The starting design is a 124-residue nanobody set against a largely helical face of a 3'-5' exonuclease from Chloroflexota, and against the loops beside that face.

Target sequence: MTIPSTEPLKQNAIQTAARWIAEKPVYIDTETTGLDKTDEIVEISIVDFDGSLLYSSLVKPSKAIPAETSRIHGITNEMVASSQNWLVQWPTIRNYLYGRTIAAYNAPFDVRMMQQSHAAYKFPWRENFKVVDVLPLYSDYRGVWNPARGSMKYFKLEEAGASFQIALPNAHRSTADSLLTRAVLHAMAGQPY

Starting binder: QVQLVESGGGLVQPGGSLRLSCVASGFTSFTLSRTMWGWFRQAPGKEREGLSLISTYHGNVTSYSDSVKGRFTISRDNAKNTVYLQMNSLKPEDTAVYYCVASRYDDGGRKSYWGQGTQVTVSS

Computed backbone of the complex, before any changes:
Amino acid sequence: MTIPSTEPLKQNAIQTAARWIAEKPVYIDTETTGLDKTDEIVEISIVDFDGSLLYSSLVKPSKAIPAETSRIHGITNEMVASSQNWLVQWPTIRNYLYGRTIAAYNAPFDVRMMQQSHAAYKFPWRENFKVVDVLPLYSDYRGVWNPARGSMKYFKLEEAGASFQIALPNAHRSTADSLLTRAVLHAMAGQPY
Amino acid sequence: QVQLVESGGGLVQPGGSLRLSCVASGFTSFTLSRTMWGWFRQAPGKEREGLSLISTYHGNVTSYSDSVKGRFTISRDNAKNTVYLQMNSLKPEDTAVYYCVASRYDDGGRKSYWGQGTQVTVSS
């Protein structure tokens, strides 16, 4: 049996993780009303490069949170009823993100949800953030190739954390995931978290 | 819609060379920058064999199977949306249908796209 070695991918992932950490990124994670093109953010957390919490808030969406979605992340319509909406919170959120490298696990999702949350209030998206994605980097680090399918295996954040024996943070949903994303990136680079 | 088309196969004598091309269409600039490319082959009655990979996600990282290392070279031309496989010192056991594959990630998960294949025959 012959397959291409994935060791070069792993070594590149280690080096890339170190480069991203040196940029002193912020780490974000969001919870949402759903996964579709009109869904909105209902929680966001921003963790600084050193693991300190910069921002964490529930967000009142312009539409109801479906019950099945609440079952997944534990955020209900009652929980967000008195929260400020996305438009009100955005100036503060932007101040934490502006000029920073932004890291996330499956980062295109979080960026799209910020864009869709802007669109819910007809607020233009004018940002040009530098965004790095830990999910495909971890995939390269693991190097699990399926030659029959011709695809690289991708892993859930929880699986990535477990592979490094990282203790799950005792924090809210998006804060816990932001901290775990940081820890996974640091672990790939052989750096403390 | 992503489509991959291989070309450059054919009949060649042992010790000869061929260059395979894989031309991609239907990519956006975003998805092109987040793609891993590979070359695979399948001989009659054999399992499909992964030969080479090139990742474009975070630079140009290449890898090769032991069976082709030193004889085959993967490369790409982003301007032409093309990945190549230069095959040197060909042997009869290299006879197979050669496939290119593109694997990419988006926020809905991974996707893999396969070409239809090109026949390579190495015979006296």

Residues are numbered sequentially along each chain, not by an antibody scheme. The binder's CDR2 lies against target P8, L9, N12, W20, P136 and L137. CDR3 reaches from target N106 and R112 across to the loop spanning W145 to Y154, which CDR1 and the framework also touch. The structures, like every effect on binding described here, come from computation rather than experiment. Each mutant is compared with the parent sequence, the best design up to that point.

Swapped into the parent sequence, V61Q and S103I are predicted to impair binding severely. In the parent, V61 in CDR2 rests on target P8, L9 and N12, and S103 in CDR3 sits against target S151. The mutant cannot be placed on the target with confidence, so its contacts are unknown. A longer, polar side chain may suit the proline and leucine poorly, or a branched one may crowd the loop, but the two effects cannot be separated.

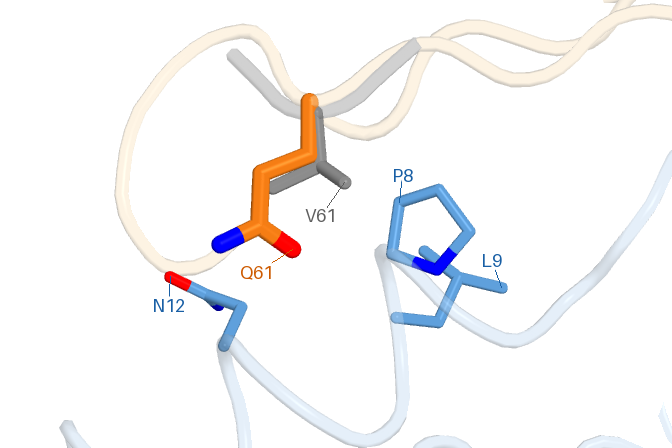
V61Q laid onto the parent's pose near target P8, L9 and N12, with the old side chain gray, the new one orange and target residues blue. These views use one predicted model apiece and draw its polar contacts as dashes; the text follows the consensus of the predictions, so the two can differ.

The S33T mutant looks like a wash in the prediction. Neither serine nor threonine at this CDR1 position keeps a steady hold on the target. A backbone hydrogen bond from binder H58 to target N12 disappears at no evident cost, and the parent sequence stays.

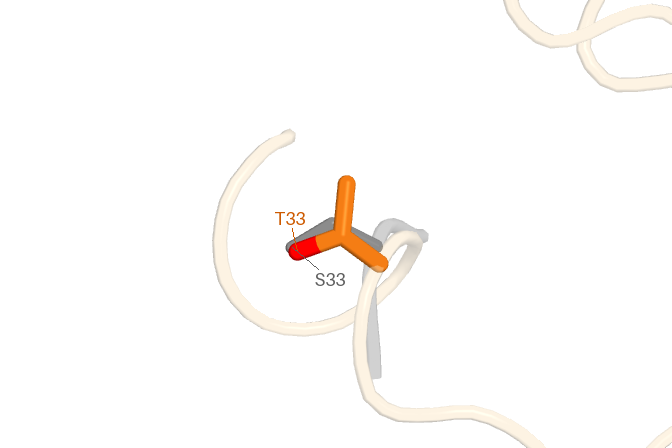
S33T, with no target residue close enough to be drawn.

The modelled complex bearing Y105M is likely looser than with the parent sequence. This CDR3 tyrosine lies against target N106, L135 and Y154, while methionine keeps L135 and Y154 but lets go of N106. A flexible chain probably fills the site less well than a broad ring, so tyrosine stays.

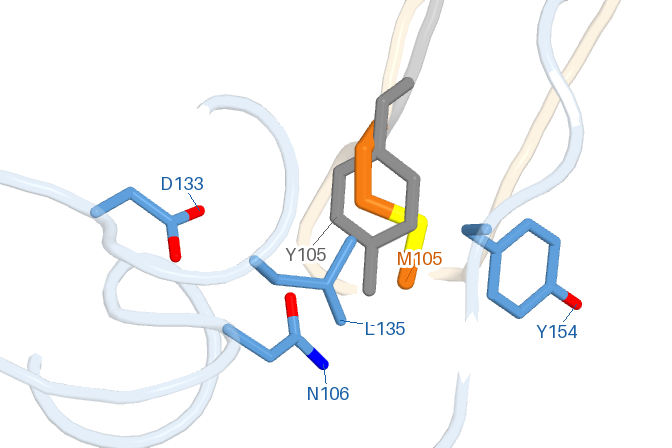
Y105M among target N106, D133, L135 and Y154.

Predicted affinity increases following R110F and S112G, both in CDR3. Binder R110 hydrogen-bonds to target S151 but holds its positive charge near target R149. Phenylalanine removes that pairing and spreads over target P136, S139, S151, M152 and Y154. Binder S112 only grazes the loop, whereas glycine forms a backbone-to-backbone hydrogen bond with target R149. The framework also picks up target M1 and I3, though some packing elsewhere is lost. Charge relief, aromatic packing and a closer backbone may all contribute, and both changes enter the parent sequence.

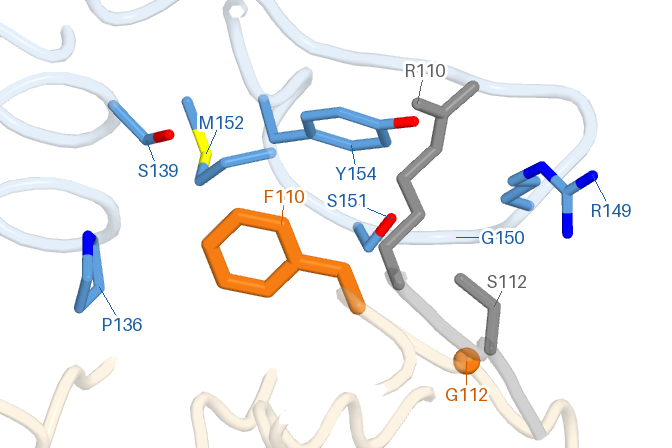
R110F and S112G with target P136, S139, R149, G150, S151, M152 and Y154.

Introduced together, S103D and Y105F sharply weaken computed binding and are dropped. Aspartate gains a hydrogen bond to the backbone of target M152. In the current parent, however, Y105 hydrogen-bonds to target N106 and touches P108, D133, L135 and P136, and phenylalanine retains only L135. Binder D107 also loses packing, and G112 loses its backbone bond. The missing hydroxyl is a plausible cause, although a new charge against the loop could also be costly.

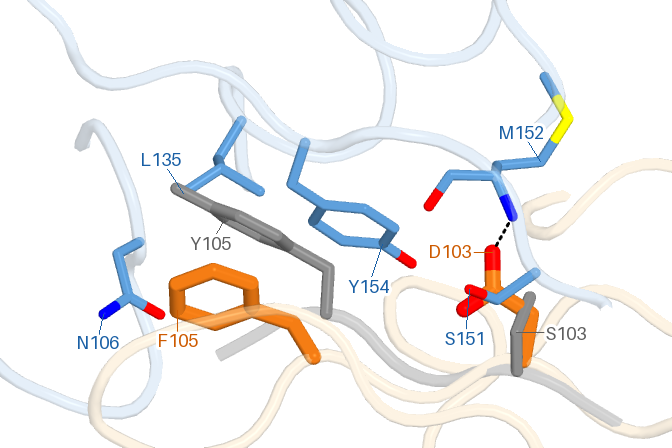
S103D and Y105F, with the old binder laid onto the new pose, near target N106, L135, S151, M152 and Y154.

The S103Q mutant looks like an improvement in the model. Glutamine keeps the contact with target S151, reaches M152 and hydrogen-bonds to its backbone, while binder F110 gains target L135. A longer, neutral amide seems well suited to meeting this backbone without bringing a charge into the interface. Q103 is carried forward.

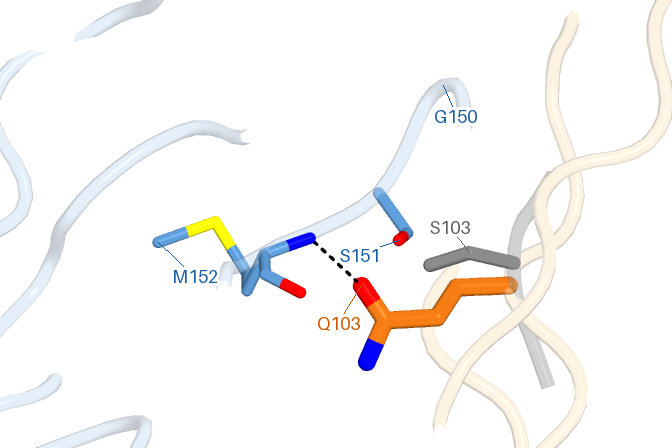
S103Q beside target G150, S151 and M152.

With Y105P, the complex is expected to be looser than with the parent sequence. The tyrosine by now hydrogen-bonds to both target N106 and D133 while lying against P108, L135 and P136. Proline gives all of this up and merely brushes target Y154. Binder H58 also leaves target W20, and the G112 backbone bond goes. Losing the ring and constraining CDR3 may both matter, and the change is not kept.

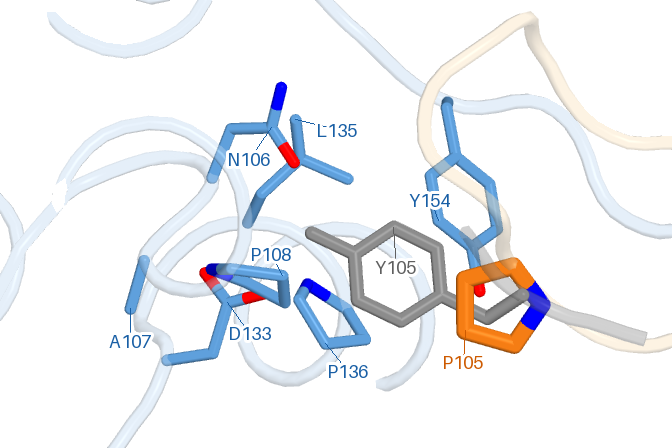
Y105P with target N106, A107, P108, D133, L135, P136 and Y154.

Following R34Y and S55A, modelled affinity rises above that of the parent sequence. Position 34 in CDR1 makes no lasting target contact as either residue. In CDR2, S55 only skims target L9 and D140, while alanine settles against L9, a natural partner for a methyl group. Nearby, binder Y57 gains target W20 and a hydrogen bond to the backbone of target D133. The contacts point toward alanine, but an indirect effect of Y34 cannot be excluded. Both join the parent sequence.

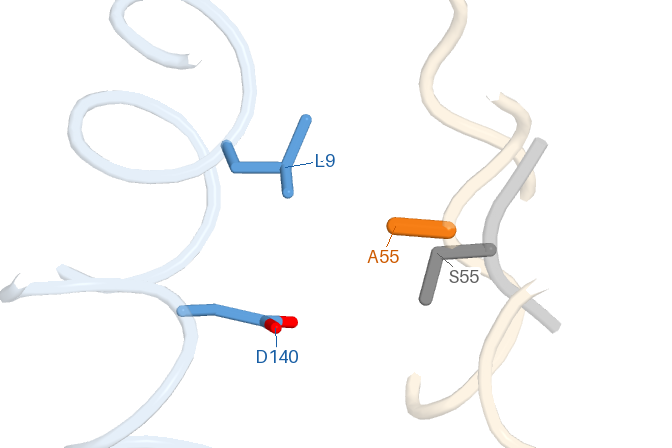
S55A near target L9 and D140.

Placed in the parent sequence, H58Y and K111Y leave predicted binding about where it is. At CDR2 position 58, tyrosine keeps target T16 and W20 and adds L137, but lacks the backbone bond to N12. Binder Y57 loses its newly gained contacts, and D107 loses a backbone bond to target N106. CDR3 position 111 stays at the fringe of target R149 and S151. Gains and losses may cancel, and neither change is adopted.

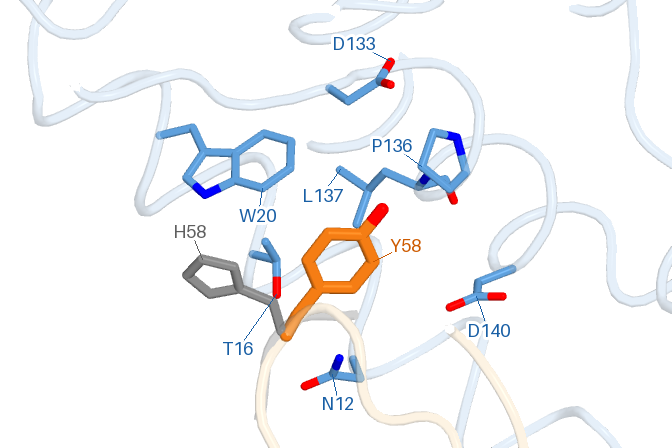
H58Y with target N12, T16, W20, D133, P136, L137 and D140.

The G112E mutant looks like a large step backward in the prediction. Glutamate forms a salt bridge with target R149 and touches S151, but glycine's backbone bond to R149 is gone. Despite some new contacts elsewhere, binder F40 loses target I3, A55 loses target L9, and Y105 loses its bond to target D133. A side chain this large probably shifts the binder in a way the charge pair cannot repay, so glycine stays.

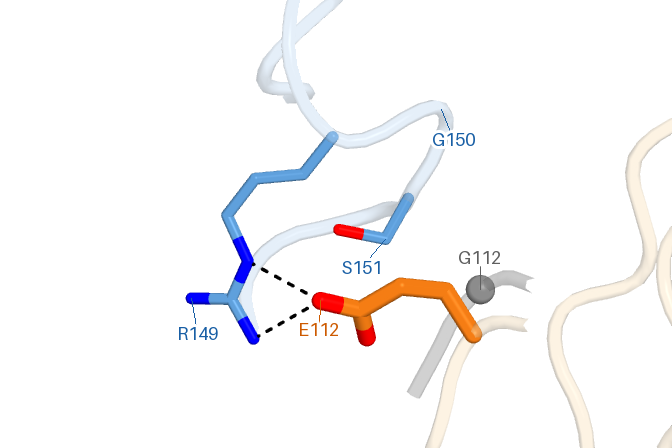
G112E beside target R149, G150 and S151.

The computed complex bearing M36L is likely looser than the parent's. This CDR1 methionine spans target L9 and M152, linking a helix to the loop, whereas leucine reaches only M152. In CDR3, the backbone bonds from D107 to target N106 and from F110 to target R149 also disappear. Reach and flexibility appear to matter beyond hydrophobicity alone, and methionine is retained.

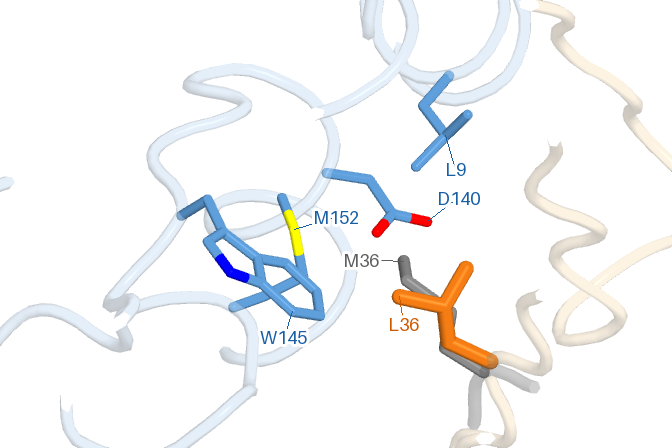
M36L with target L9, D140, W145 and M152.

Predicted affinity falls steeply following V61N and Y105M. No reliable pose emerges to show what replaces the valine's packing on target P8, L9 and N12 or the tyrosine's bonds to target N106 and D133. Y105M alone is unfavorable in an earlier parent, and both mutants with an amide at position 61 lack a clear pose. That suggests a nonpolar preference there, though position 61 is never changed alone. The parent sequence stands.

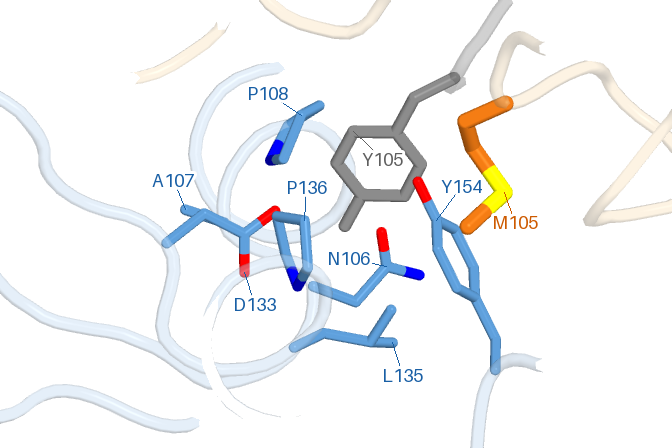
Y105M with target N106, A107, P108, D133, L135, P136 and Y154.

Swapped into the parent sequence, Y57V and D107Y impair modelled binding. Valine in CDR2 holds on to target W20 but loses the tyrosine's contacts with D133, P136 and L137. In CDR3, D107 has a salt bridge with target R112, a backbone bond to N106 and packing on P108 and F109, while tyrosine simply leans on P108 and R112. Either the shorter reach or the lost charge could explain the result, and neither change is kept.

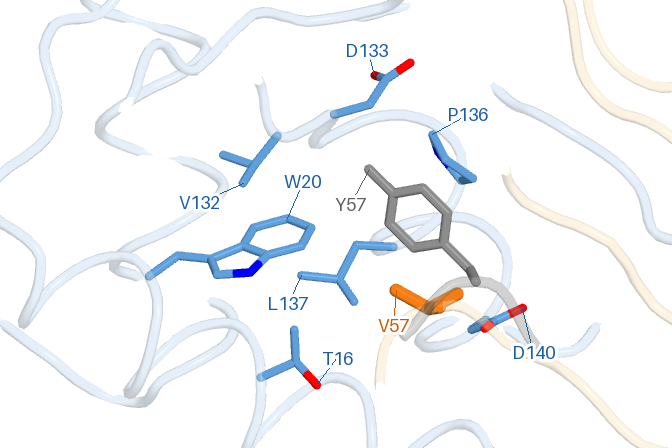
Y57V with target T16, W20, V132, D133, P136, L137 and D140.

The D107R mutant also looks like a step backward in the model. Arginine loses the aspartate's salt bridge, backbone bond and packing, and finds no stable partner. Repulsion from target R112 is a likely reason, and a preference for an acid here would fit the tyrosine variant too. Aspartate stays.

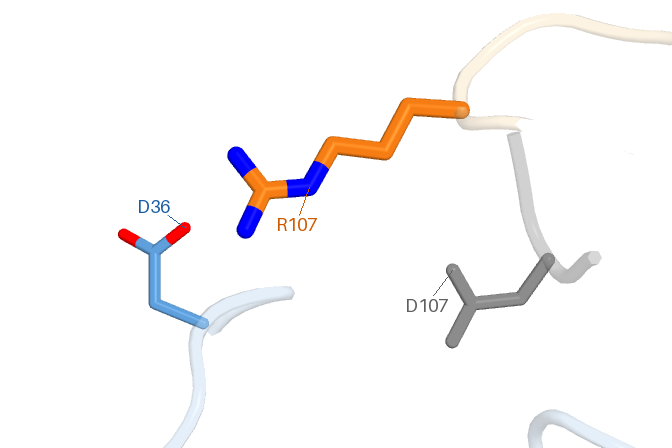
D107R, with the old binder laid onto the new pose and target D36 drawn.

The complex bearing F30I and Y105W is predicted to be looser than with the parent sequence. CDR1 position 30 has no steady target contact before or after. Tryptophan preserves the hydrogen bonds to target N106 and D133, but its packing moves from D133 and P136 toward N106 and Y154. Binder A55 loses target L9, and Y57 and G112 lose their bonds to the target backbone. The larger ring may unseat these other contacts, though F30I could contribute. Both changes are set aside.

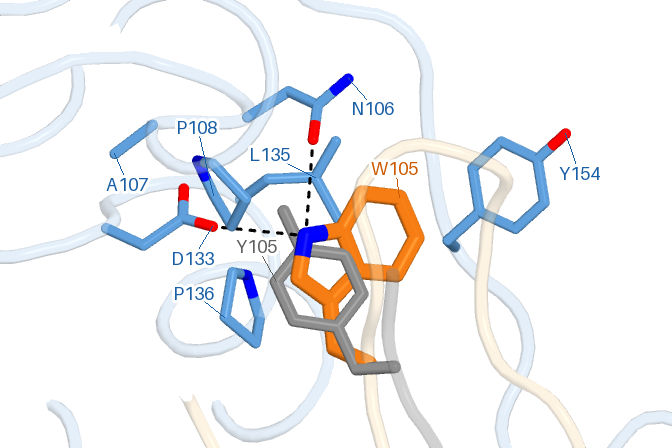
Y105W with target N106, A107, P108, D133, L135, P136 and Y154.

The best design overall carries R34Y, S55A, S103Q, R110F and S112G. It has a confidently modelled interface and is predicted to bind far better than the starting design.

Final binder: QVQLVESGGGLVQPGGSLRLSCVASGFTSFTLSYTMWGWFRQAPGKEREGLSLIATYHGNVTSYSDSVKGRFTISRDNAKNTVYLQMNSLKPEDTAVYYCVAQRYDDGGFKGYWGQGTQVTVSS

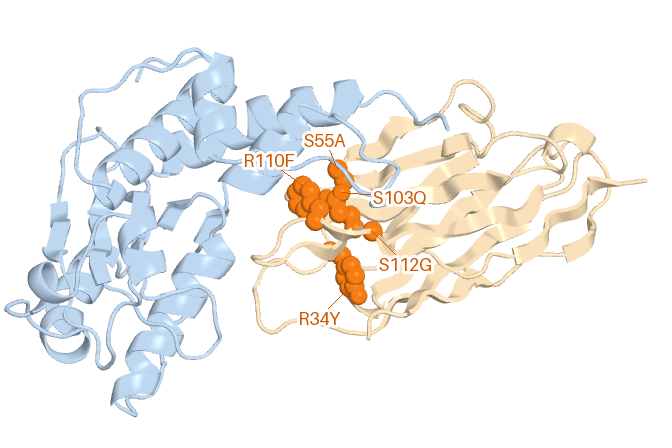
The whole final complex, with the target pale blue, the binder pale orange and side chains that differ from the start as orange spheres.

Against this target, the predictions favor a CDR3 with tyrosine at 105, able both to pack and to hydrogen-bond at target N106 and D133, and an acid at 107 facing target R112. Along the target's R149 to Y154 loop, they favor a neutral amide at binder position 103, together with an uncharged aromatic at 110 and glycine at 112, a pair introduced jointly. Around target L9, the preferred binder has methionine at 36 and small nonpolar residues at 55 and 61, while its Y57 spans target W20 and D133. The evidence for those three CDR2 positions comes only from paired changes.

The predictions disfavor replacing binder Y105, even with another aromatic, reversing the charge at 107, shortening the reach at 36, or trading the backbone bond at 112 for a salt bridge. A new contact is most promising when the rest of the interface stays seated.